The target was a bacterial protein containing a polymerase beta nucleotidyltransferase domain, and the sequence used may represent just one domain of it. The binding site spanned helices and adjoining loops, with several tyrosines set among charged side chains. The binder was a nanobody (VHH) of 114 residues.

Target sequence: MRKNVISTLKTFLKANSSYYRIAMSFLYGSWIEGFPHIDSDIDLAILFSEDFDSEEYTFSLITDISYRLQKILNREVNIISIYRDFRQPMLYYNAIVSGMPVFIKDEDKFLSLKLYAISQMEDFRILGIPWQIEIAGQVLGR

Starting binder sequence: QVQLVESGGGLVQAEGSLRLSCLVSGDTFERSLLGWYRQAPGKQREFVARIFGEVNIEYADSVRGRFTISKDNSKKTLYLQMGSLQPEDTAVYYCRLTNRRSYWGQGTQVTVSS

This is the structural model for those sequences.
């Protein structure tokens, strides 16, 4: 059952990556961190081919992908966009480094992204702004 | 280069109907966010409707139930079917295409007389 969901995700993303302008996608969250319940939501992170100027456009892509996948998988699919300014370094690390890649267009760019995610997480932990340290303290406290 | 040309505007009596068309030149039509906006004299441009793909459609509250957005990918044409038109619908209507960038048409005038 878990294999069927992952296989379906990979097939969908590969077949539709050009249409949605997907460069990479990662499965993360409960599907990776433990034993998901049969009804567990699917958490995806998507890096698009570029950071589009319009958040409205990015949201329309995410909404359409989520809608189609929810119809196929019969469960909630939550999607975030990875932006290249790495505005959410902990969340992006969890997806890119700790998560499972389910679509990769260019493996060399994936390696570069992974190294960048590690670097951003180290900067977040070491140099962090007080609010970021406070949030990281909650996560690290676990 | 993406270009958008609106047509189908004109003068119509209240409760009447019009269909606007927006012909898009370019090869990104099918995977773009497409929409209609309008601007009445002395007012800011406001959202009317948008469509992405086949089922991802949104309307402004002021037009919901009266207007229908649709598209024809083979003709690269966006449509706005406007029904139950009222004088407050009088405006220049603009077609918008958004993907990597936003592109606007030059607009088509819709005038609804009482």
């Amino acid at each position: 059952m878990r294999k069927n969901v992952i296989s379906t995700l990979k097939t969908f993303l590969k077949a539709n990556s050009s249409y949605y302008r997907i460069a990479m996608s990662f499965l993360y969250g409960s599907w990776i961190e433990g034993f998901p319940h049969i009804d567990s939501d699917i958490d995806l992170a998507i890096l698009f081919s570029e950071d589009f100027d319009s958040e409205e456009y990015t949201f329309s892509l995410i909404t359409d992908i989520s809608y189609r996948l929810q119809k196929i998988l019969n469960r909630e699919v939550n999607i975030i966009s990875i932006y290249r300014d790495f505005r959410q370094p902990m969340l992006y690390y969890n997806a890119i480094v700790s998560g499972m890649p389910v679509f990769i267009k260019d493996e060399d760019k994936f390696l570069s992204l992974k190294l960048y995610a590690i670097s951003q997480m180290e900067d977040f932990r070491i140099l962090g702004i007080p609010w970021q340290i406070e949030i990281a303290g909650q996560v690290l406290g676990r | 280069q993406v270009q958008l040309v609106e047509s189908g505007g004109g003068l119509v009596q209240a409760e009447g109907s019009l269909r606007l068309s927006c012909l898009v030149s370019g090869d990104t039509f099918e995977r773009s966010l497409l929409g209609w906006y309008r601007q009445a004299p002395g007012k800011q441009r406001e959202f009317v409707a948008r469509i992405f793909g086949e089922v991802n459609i949104e309307y402004a509250d002021s037009v919901r139930g009266r207007f229908t957005i649709s598209k024809d990918n083979s003709k690269k044409t966006l449509y706005l079917q406007m029904g139950s038109l009222q004088p407050e619908d009088t405006a220049v209507y603009y077609c918008r295409l958004t993907n990597r960038r936003s592109y606007w048409g030059q607009g088509t005038q819709v005038t609804v007389s009482s």

All structures and binding changes described here were predicted by computation, and none was measured. Residues are numbered sequentially along each chain, without an antibody numbering scheme. Every mutation was made in the binder and compared with the running best, initially the starting design.

## Round 1: N99D

N99D put a negative charge on CDR3 in place of an asparagine that rested against target Y57. Predicted binding with N99D held, and the running best was unchanged.

The aspartate formed a salt bridge with target R21, but the packing on target Y57 disappeared, as did that of binder R100 on target F52. The gain and the losses may have roughly cancelled.

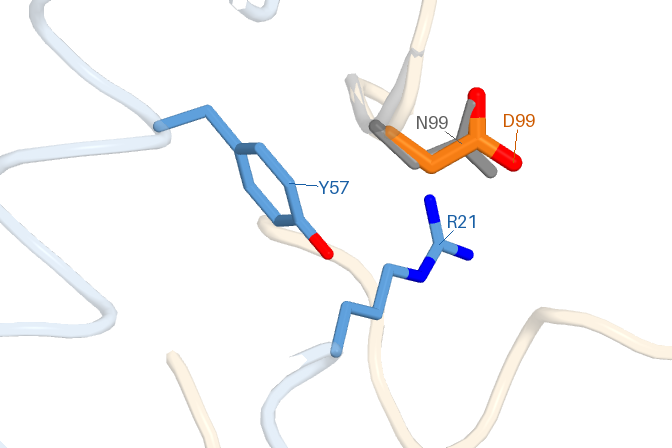
N99D is shown with the old side chain in gray, the new one in orange, and target R21 and Y57 in blue. Here and below, any dashes link polar atoms that lie close in one sampled model; a bond that most other predictions lack is treated as absent in the text.

## Round 2: L33I

L33I changed the branching of a CDR1 leucine that lay against target E56, Y57 and S60. The binder bearing L33I was predicted to engage the target far less tightly than the running best did, and it was dropped.

The variant could not be placed reliably on the target. Since the two residues are equal in size and both hydrophobic, shape probably mattered, with isoleucine branching closer to the backbone.

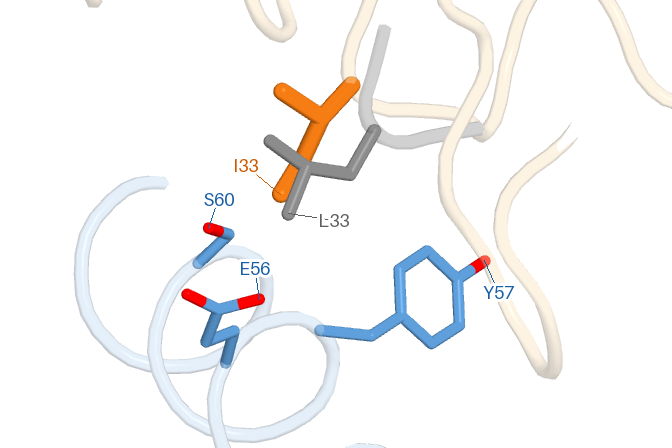
L33I is shown with target E56, Y57 and S60.

## Round 3: R31E

R31E reversed a charge in CDR1. The arginine hydrogen-bonded to the backbone of target S18 and touched target Y19 and the like-charged R21, while its own backbone bonded to target Y57. The computed verdict was neutral for binding, and the mutation was not kept.

The glutamate retained the contact with target Y19 and the backbone bond, but not those with target S18 and R21. Binder F52 also lost its packing on target Y57, and binder R100 on target F52. Relief of charge repulsion may have offset these losses.

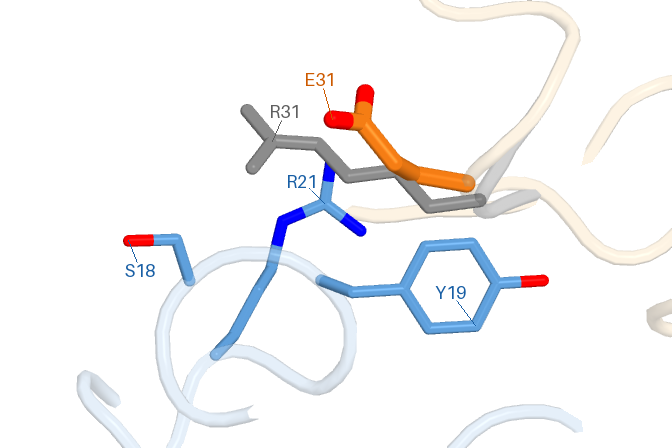
R31E is shown with target S18, Y19 and R21.

## Round 4: R50F

R50F placed an aromatic ring in CDR2, where the arginine lay against target E56 and formed a salt bridge with it. The R50F variant was predicted to bind the target much worse and was discarded.

No dependable model of the complex emerged. Phenylalanine cannot pair with a carboxylate as arginine does, and its rigid ring may also have fitted poorly.

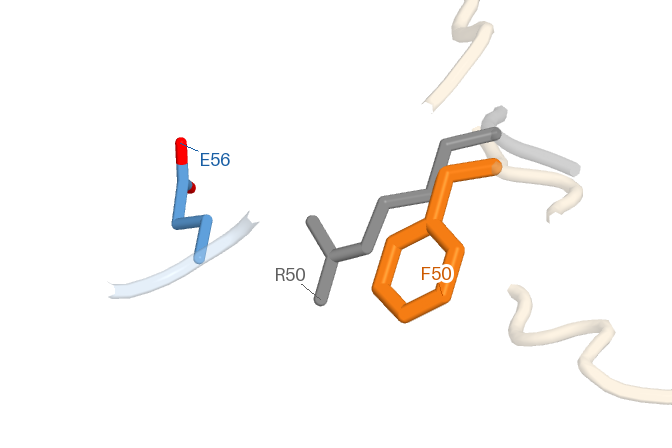
R50F is shown with target E56.

## Round 5: N56Q

N56Q lengthened a CDR2 side chain that hydrogen-bonded to the backbone of target S60. For modelled binding to the target, N56Q was harmful, so the asparagine stayed.

The glutamine kept that bond and added packing against target S60 and T63. However, binder F52 lost contact with target Y19, and binder R96 lost its salt bridge to target E56. Accommodating the longer side chain probably disturbed the surrounding interface.

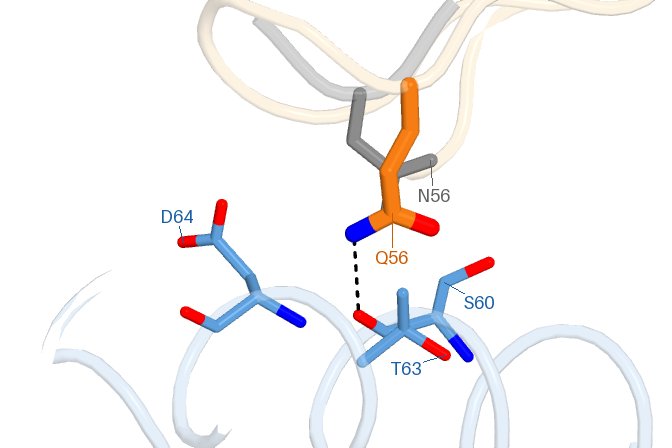
N56Q is shown with target S60, T63 and D64.

## Round 6: L33A

L33A cut the CDR1 leucine that touched target E56, Y57 and S60 down to a methyl group. In the prediction, L33A left the binder holding the target much less tightly, and it was rejected.

The bound arrangement was uncertain, but alanine probably left a gap against the target helix. Together with L33I, this suggested that the position depended on both the bulk and the shape of leucine.

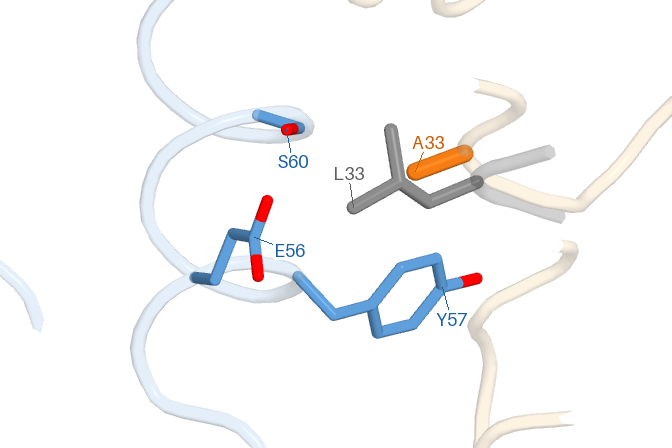
L33A is shown with target E56, Y57 and S60.

## Round 7: N99H

N99H introduced an imidazole ring where the CDR3 asparagine met target Y57. Predicted binding with N99H worsened, and the starting design remained the running best.

The model was too uncertain to assign new contacts. Because the similarly sized aspartate had been tolerated in place of asparagine, the extra bulk of histidine was a plausible cause.

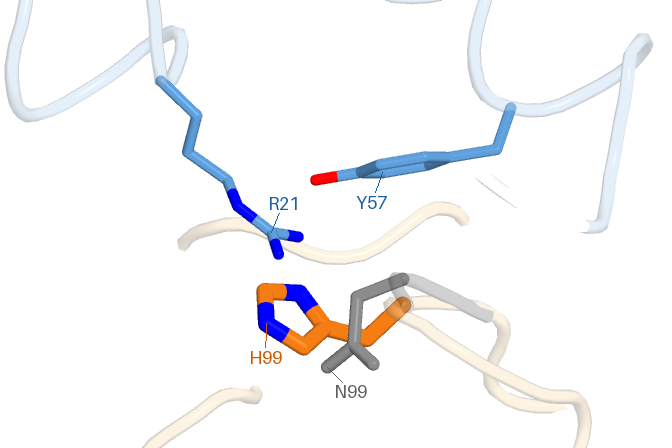
N99H is shown with target R21 and Y57.

## Round 8: N99R

N99R replaced the same asparagine, beside target Y57, with a long, positively charged side chain. The binder bearing N99R was computed to engage the target far less tightly than the running best did, and it was set aside.

No trustworthy binding geometry was found. Arginine may have combined crowding with repulsion from target R21, which the aspartate of round 1 had been able to reach.

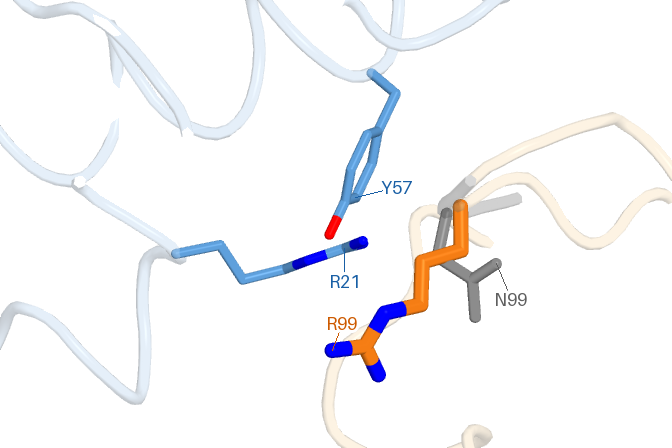
N99R is shown with target R21 and Y57.

## Round 9: F52K

F52K substituted lysine for the CDR2 phenylalanine that nestled among target Y19, Y20, Y57, S60, L61 and D64. The change was predicted to be strongly destabilizing for binding and was not adopted.

The variant had no well-defined position on the target. This largely aromatic and hydrophobic patch probably suited a flat, nonpolar ring, whereas burying a charge there would be costly even with target D64 nearby.

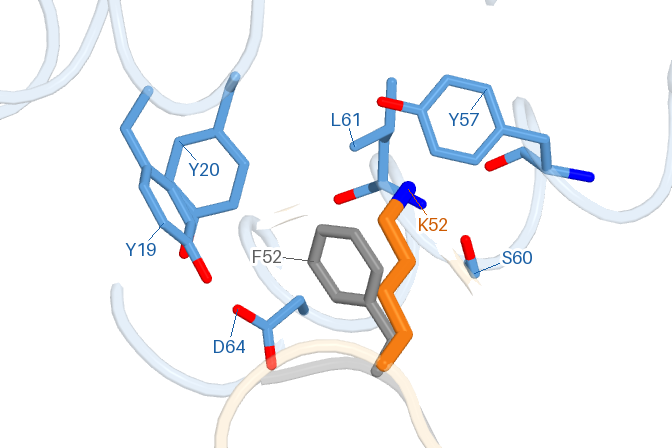
F52K is shown with the variant laid onto the earlier design's pose, beside target Y19, Y20, Y57, S60, L61 and D64.

## Round 10: R50I

R50I exchanged the CDR2 arginine paired with target E56 for a shorter, hydrophobic residue. The R50I variant bound the target worse in the model, so the arginine was retained.

The isoleucine made no persistent contact with the target. Binder N56 gained packing on target T63, while binder R100 came away from target F52. Loss of the salt bridge and its accompanying packing was the likeliest explanation.

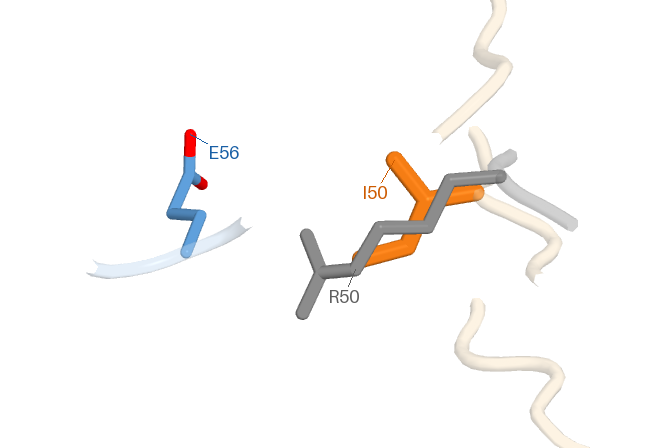
R50I is shown with target E56.

## Round 11: S32Y

S32Y greatly enlarged a CDR1 serine that only grazed target Y57. For predicted binding, S32Y was very harmful, and it was not carried forward.

The contacts of the tyrosine could not be established. The serine's slight contact need not have meant that there was spare room, and a large ring may have collided with the target or distorted the loop.

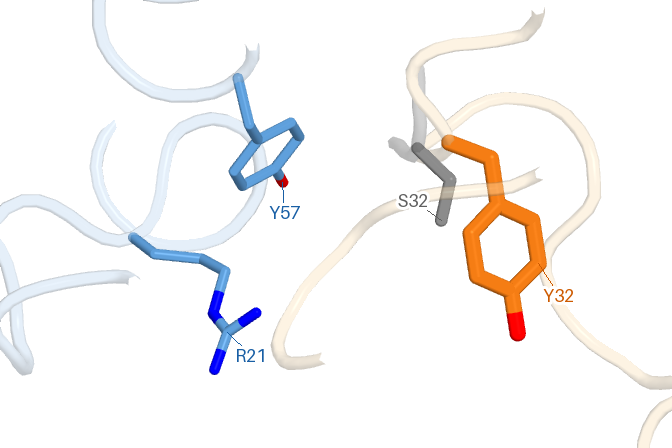
S32Y is shown with target R21 and Y57.

## Round 12: N99G

N99G removed the CDR3 side chain that leaned on target Y57. By the prediction, N99G left the binder holding the target more tightly, and this variant became the running best.

The glycine only brushed target Y57, while neighbouring binder R100 gained packing on target R21 and lost it on target F52. That loss had also accompanied other mutations, so it was unlikely to explain the gain. Glycine may have eased crowding or backbone strain, consistent with the poorer results for histidine and arginine and the neutral one for aspartate.

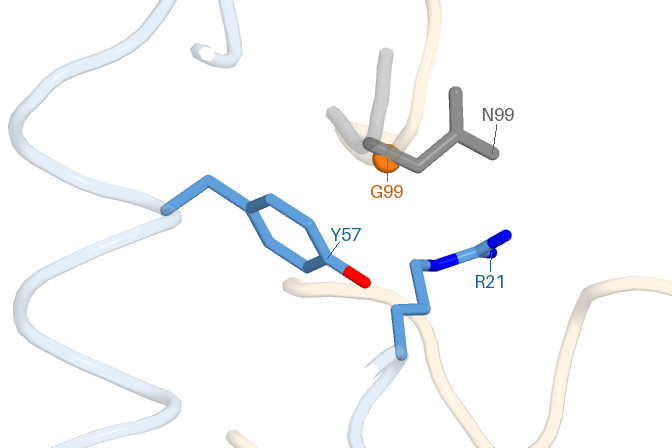
N99G is shown with target R21 and Y57.

## Round 13: N56G

N56G, made in the design carrying N99G, deleted the CDR2 side chain that bonded to the backbone of target S60. Computed binding with N56G held, and the mutation was not retained.

The glycine had no lasting target contact, but binder E54 gained a backbone hydrogen bond to target D64 and packing against target R68. These may have compensated for the missing bond. The position appeared to tolerate shortening better than lengthening.

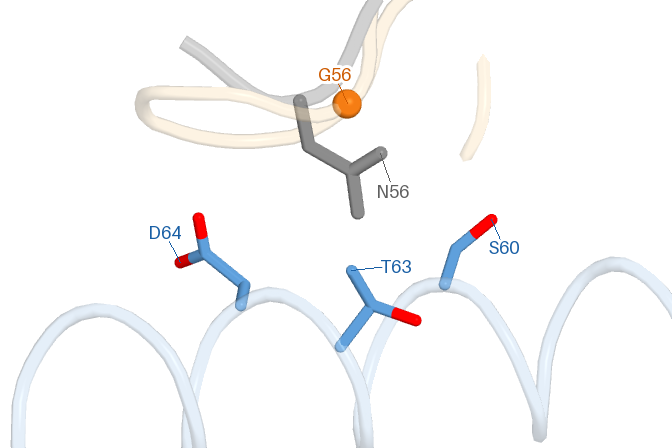
N56G is shown with target S60, T63 and D64.

## Round 14: T98G

T98G removed a CDR3 threonine side chain that sat against target Y57, placing a second glycine next to binder G99. The binder bearing T98G was expected to engage the target far less tightly than the running best did, and it was discarded.

The new glycine scarcely reached target Y57, and binder R100 lost its packing on target R21. Beyond the lost contacts, consecutive glycines may have made the loop too flexible.

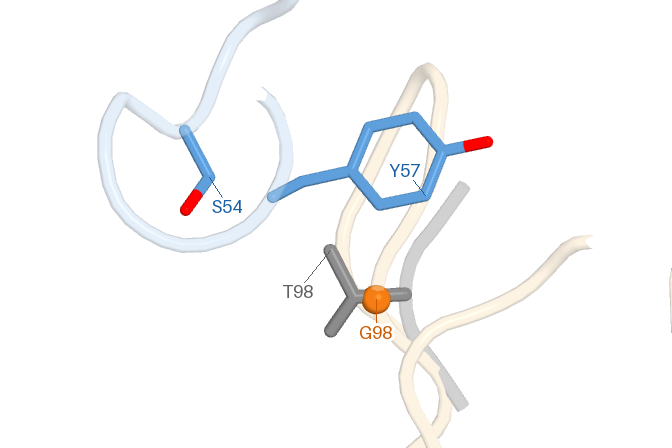
T98G is shown with target S54 and Y57.

## Round 15: T28D

T28D added a negative charge at a CDR1 position that had no consistent contact with the target. The predicted verdict was stabilizing for binding, and T28D joined N99G in the running best.

The aspartate formed a salt bridge with target R21, although binder T98 no longer packed against target Y57. Target R21 lay near the like-charged binder R31 and R100, so an acidic partner probably improved the local charge balance. Unlike N99D, this mutation gained the bridge without replacing a contacting side chain.

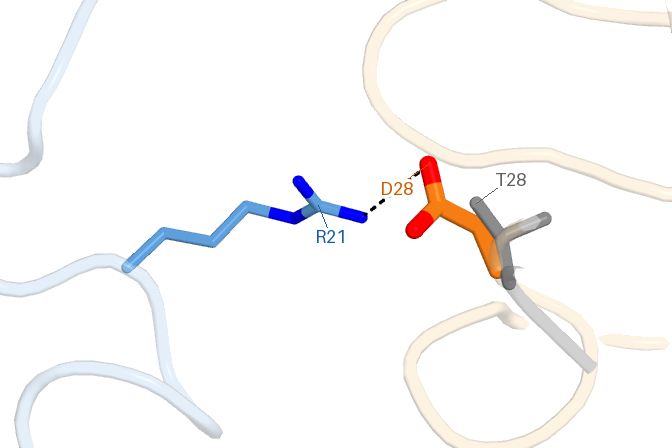
T28D is shown with target R21.

## Round 16: E58Q

E58Q neutralized a CDR2 glutamate that made no sustained contact with the target. The E58Q variant was predicted to bind the target about as well, and the running best stood.

The glutamine also stayed clear of the target, suggesting that this position was too remote for its charge to matter much.

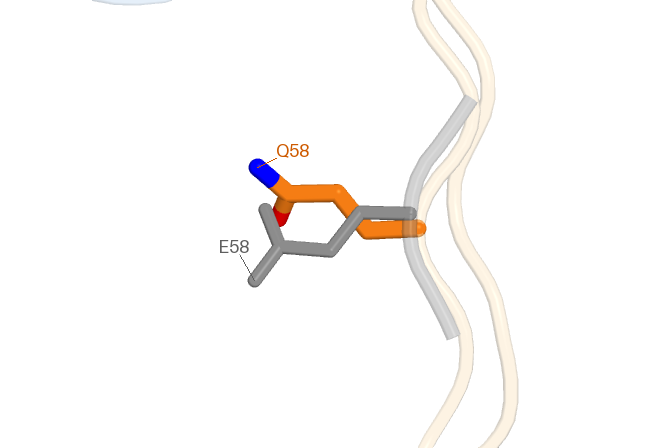
E58Q is shown with no target residue close enough to be drawn.

## Round 17: R50E

R50E reversed the charge of the CDR2 arginine that formed a salt bridge with target E56. For computed binding to the target, R50E was harmful, and it was rejected.

The glutamate found no stable partner on the target, and renewed packing of binder T98 on target Y57 did not make up the difference. All the replacements tried here removed the pairing with target E56, which probably explained their shared penalty. The contacts did not explain why phenylalanine cost more.

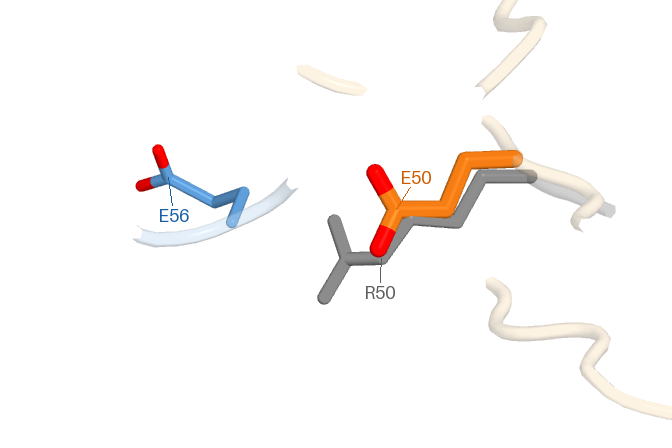
R50E is shown with target E56.

## The final design

The best design overall carried T28D and N99G, and it was predicted to bind far better than the starting design, with a confidently modelled interface.

Final binder sequence: QVQLVESGGGLVQAEGSLRLSCLVSGDDFERSLLGWYRQAPGKQREFVARIFGEVNIEYADSVRGRFTISKDNSKKTLYLQMGSLQPEDTAVYYCRLTGRRSYWGQGTQVTVSS

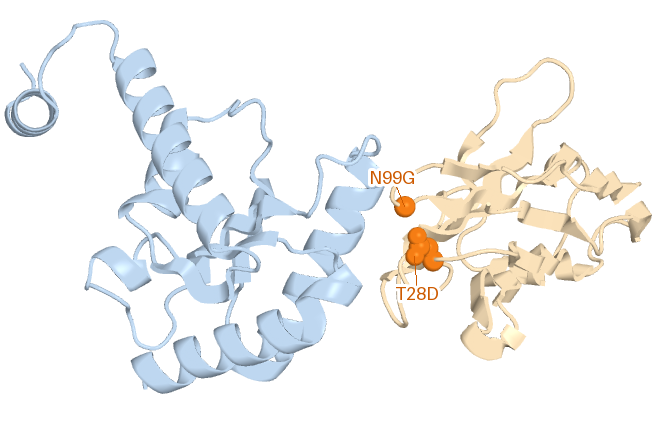
The final complex is shown with the target in pale blue, the binder in pale orange, and the side chains that differ from the start as orange spheres.

## What the target wants from a binder

The predictions favored a closely fitted hydrophobic centre. Binder F52 supplied an aromatic ring to the patch around target Y19, Y20 and L61, and binder L33 supplied a leucine's size and shape against target E56 and Y57. Around this centre they favored complementary charges, with binder R50 facing target E56 and binder D28 facing target R21. The final model also paired binder R100 with target E50, placed binder V55 against target Y67 and bonded the backbone of binder E30 to target Y19, although these positions were never varied.

In CDR3, the predictions favored glycine at binder position 99 with threonine kept at 98. They disfavored bulky residues at binder positions 32 and 99, lysine at 52, a smaller or differently branched residue at 33, a longer amide at 56, and every tested replacement of the arginine at 50. Added contacts alone did not ensure better predicted binding, since gains at one position could come with losses elsewhere in the interface.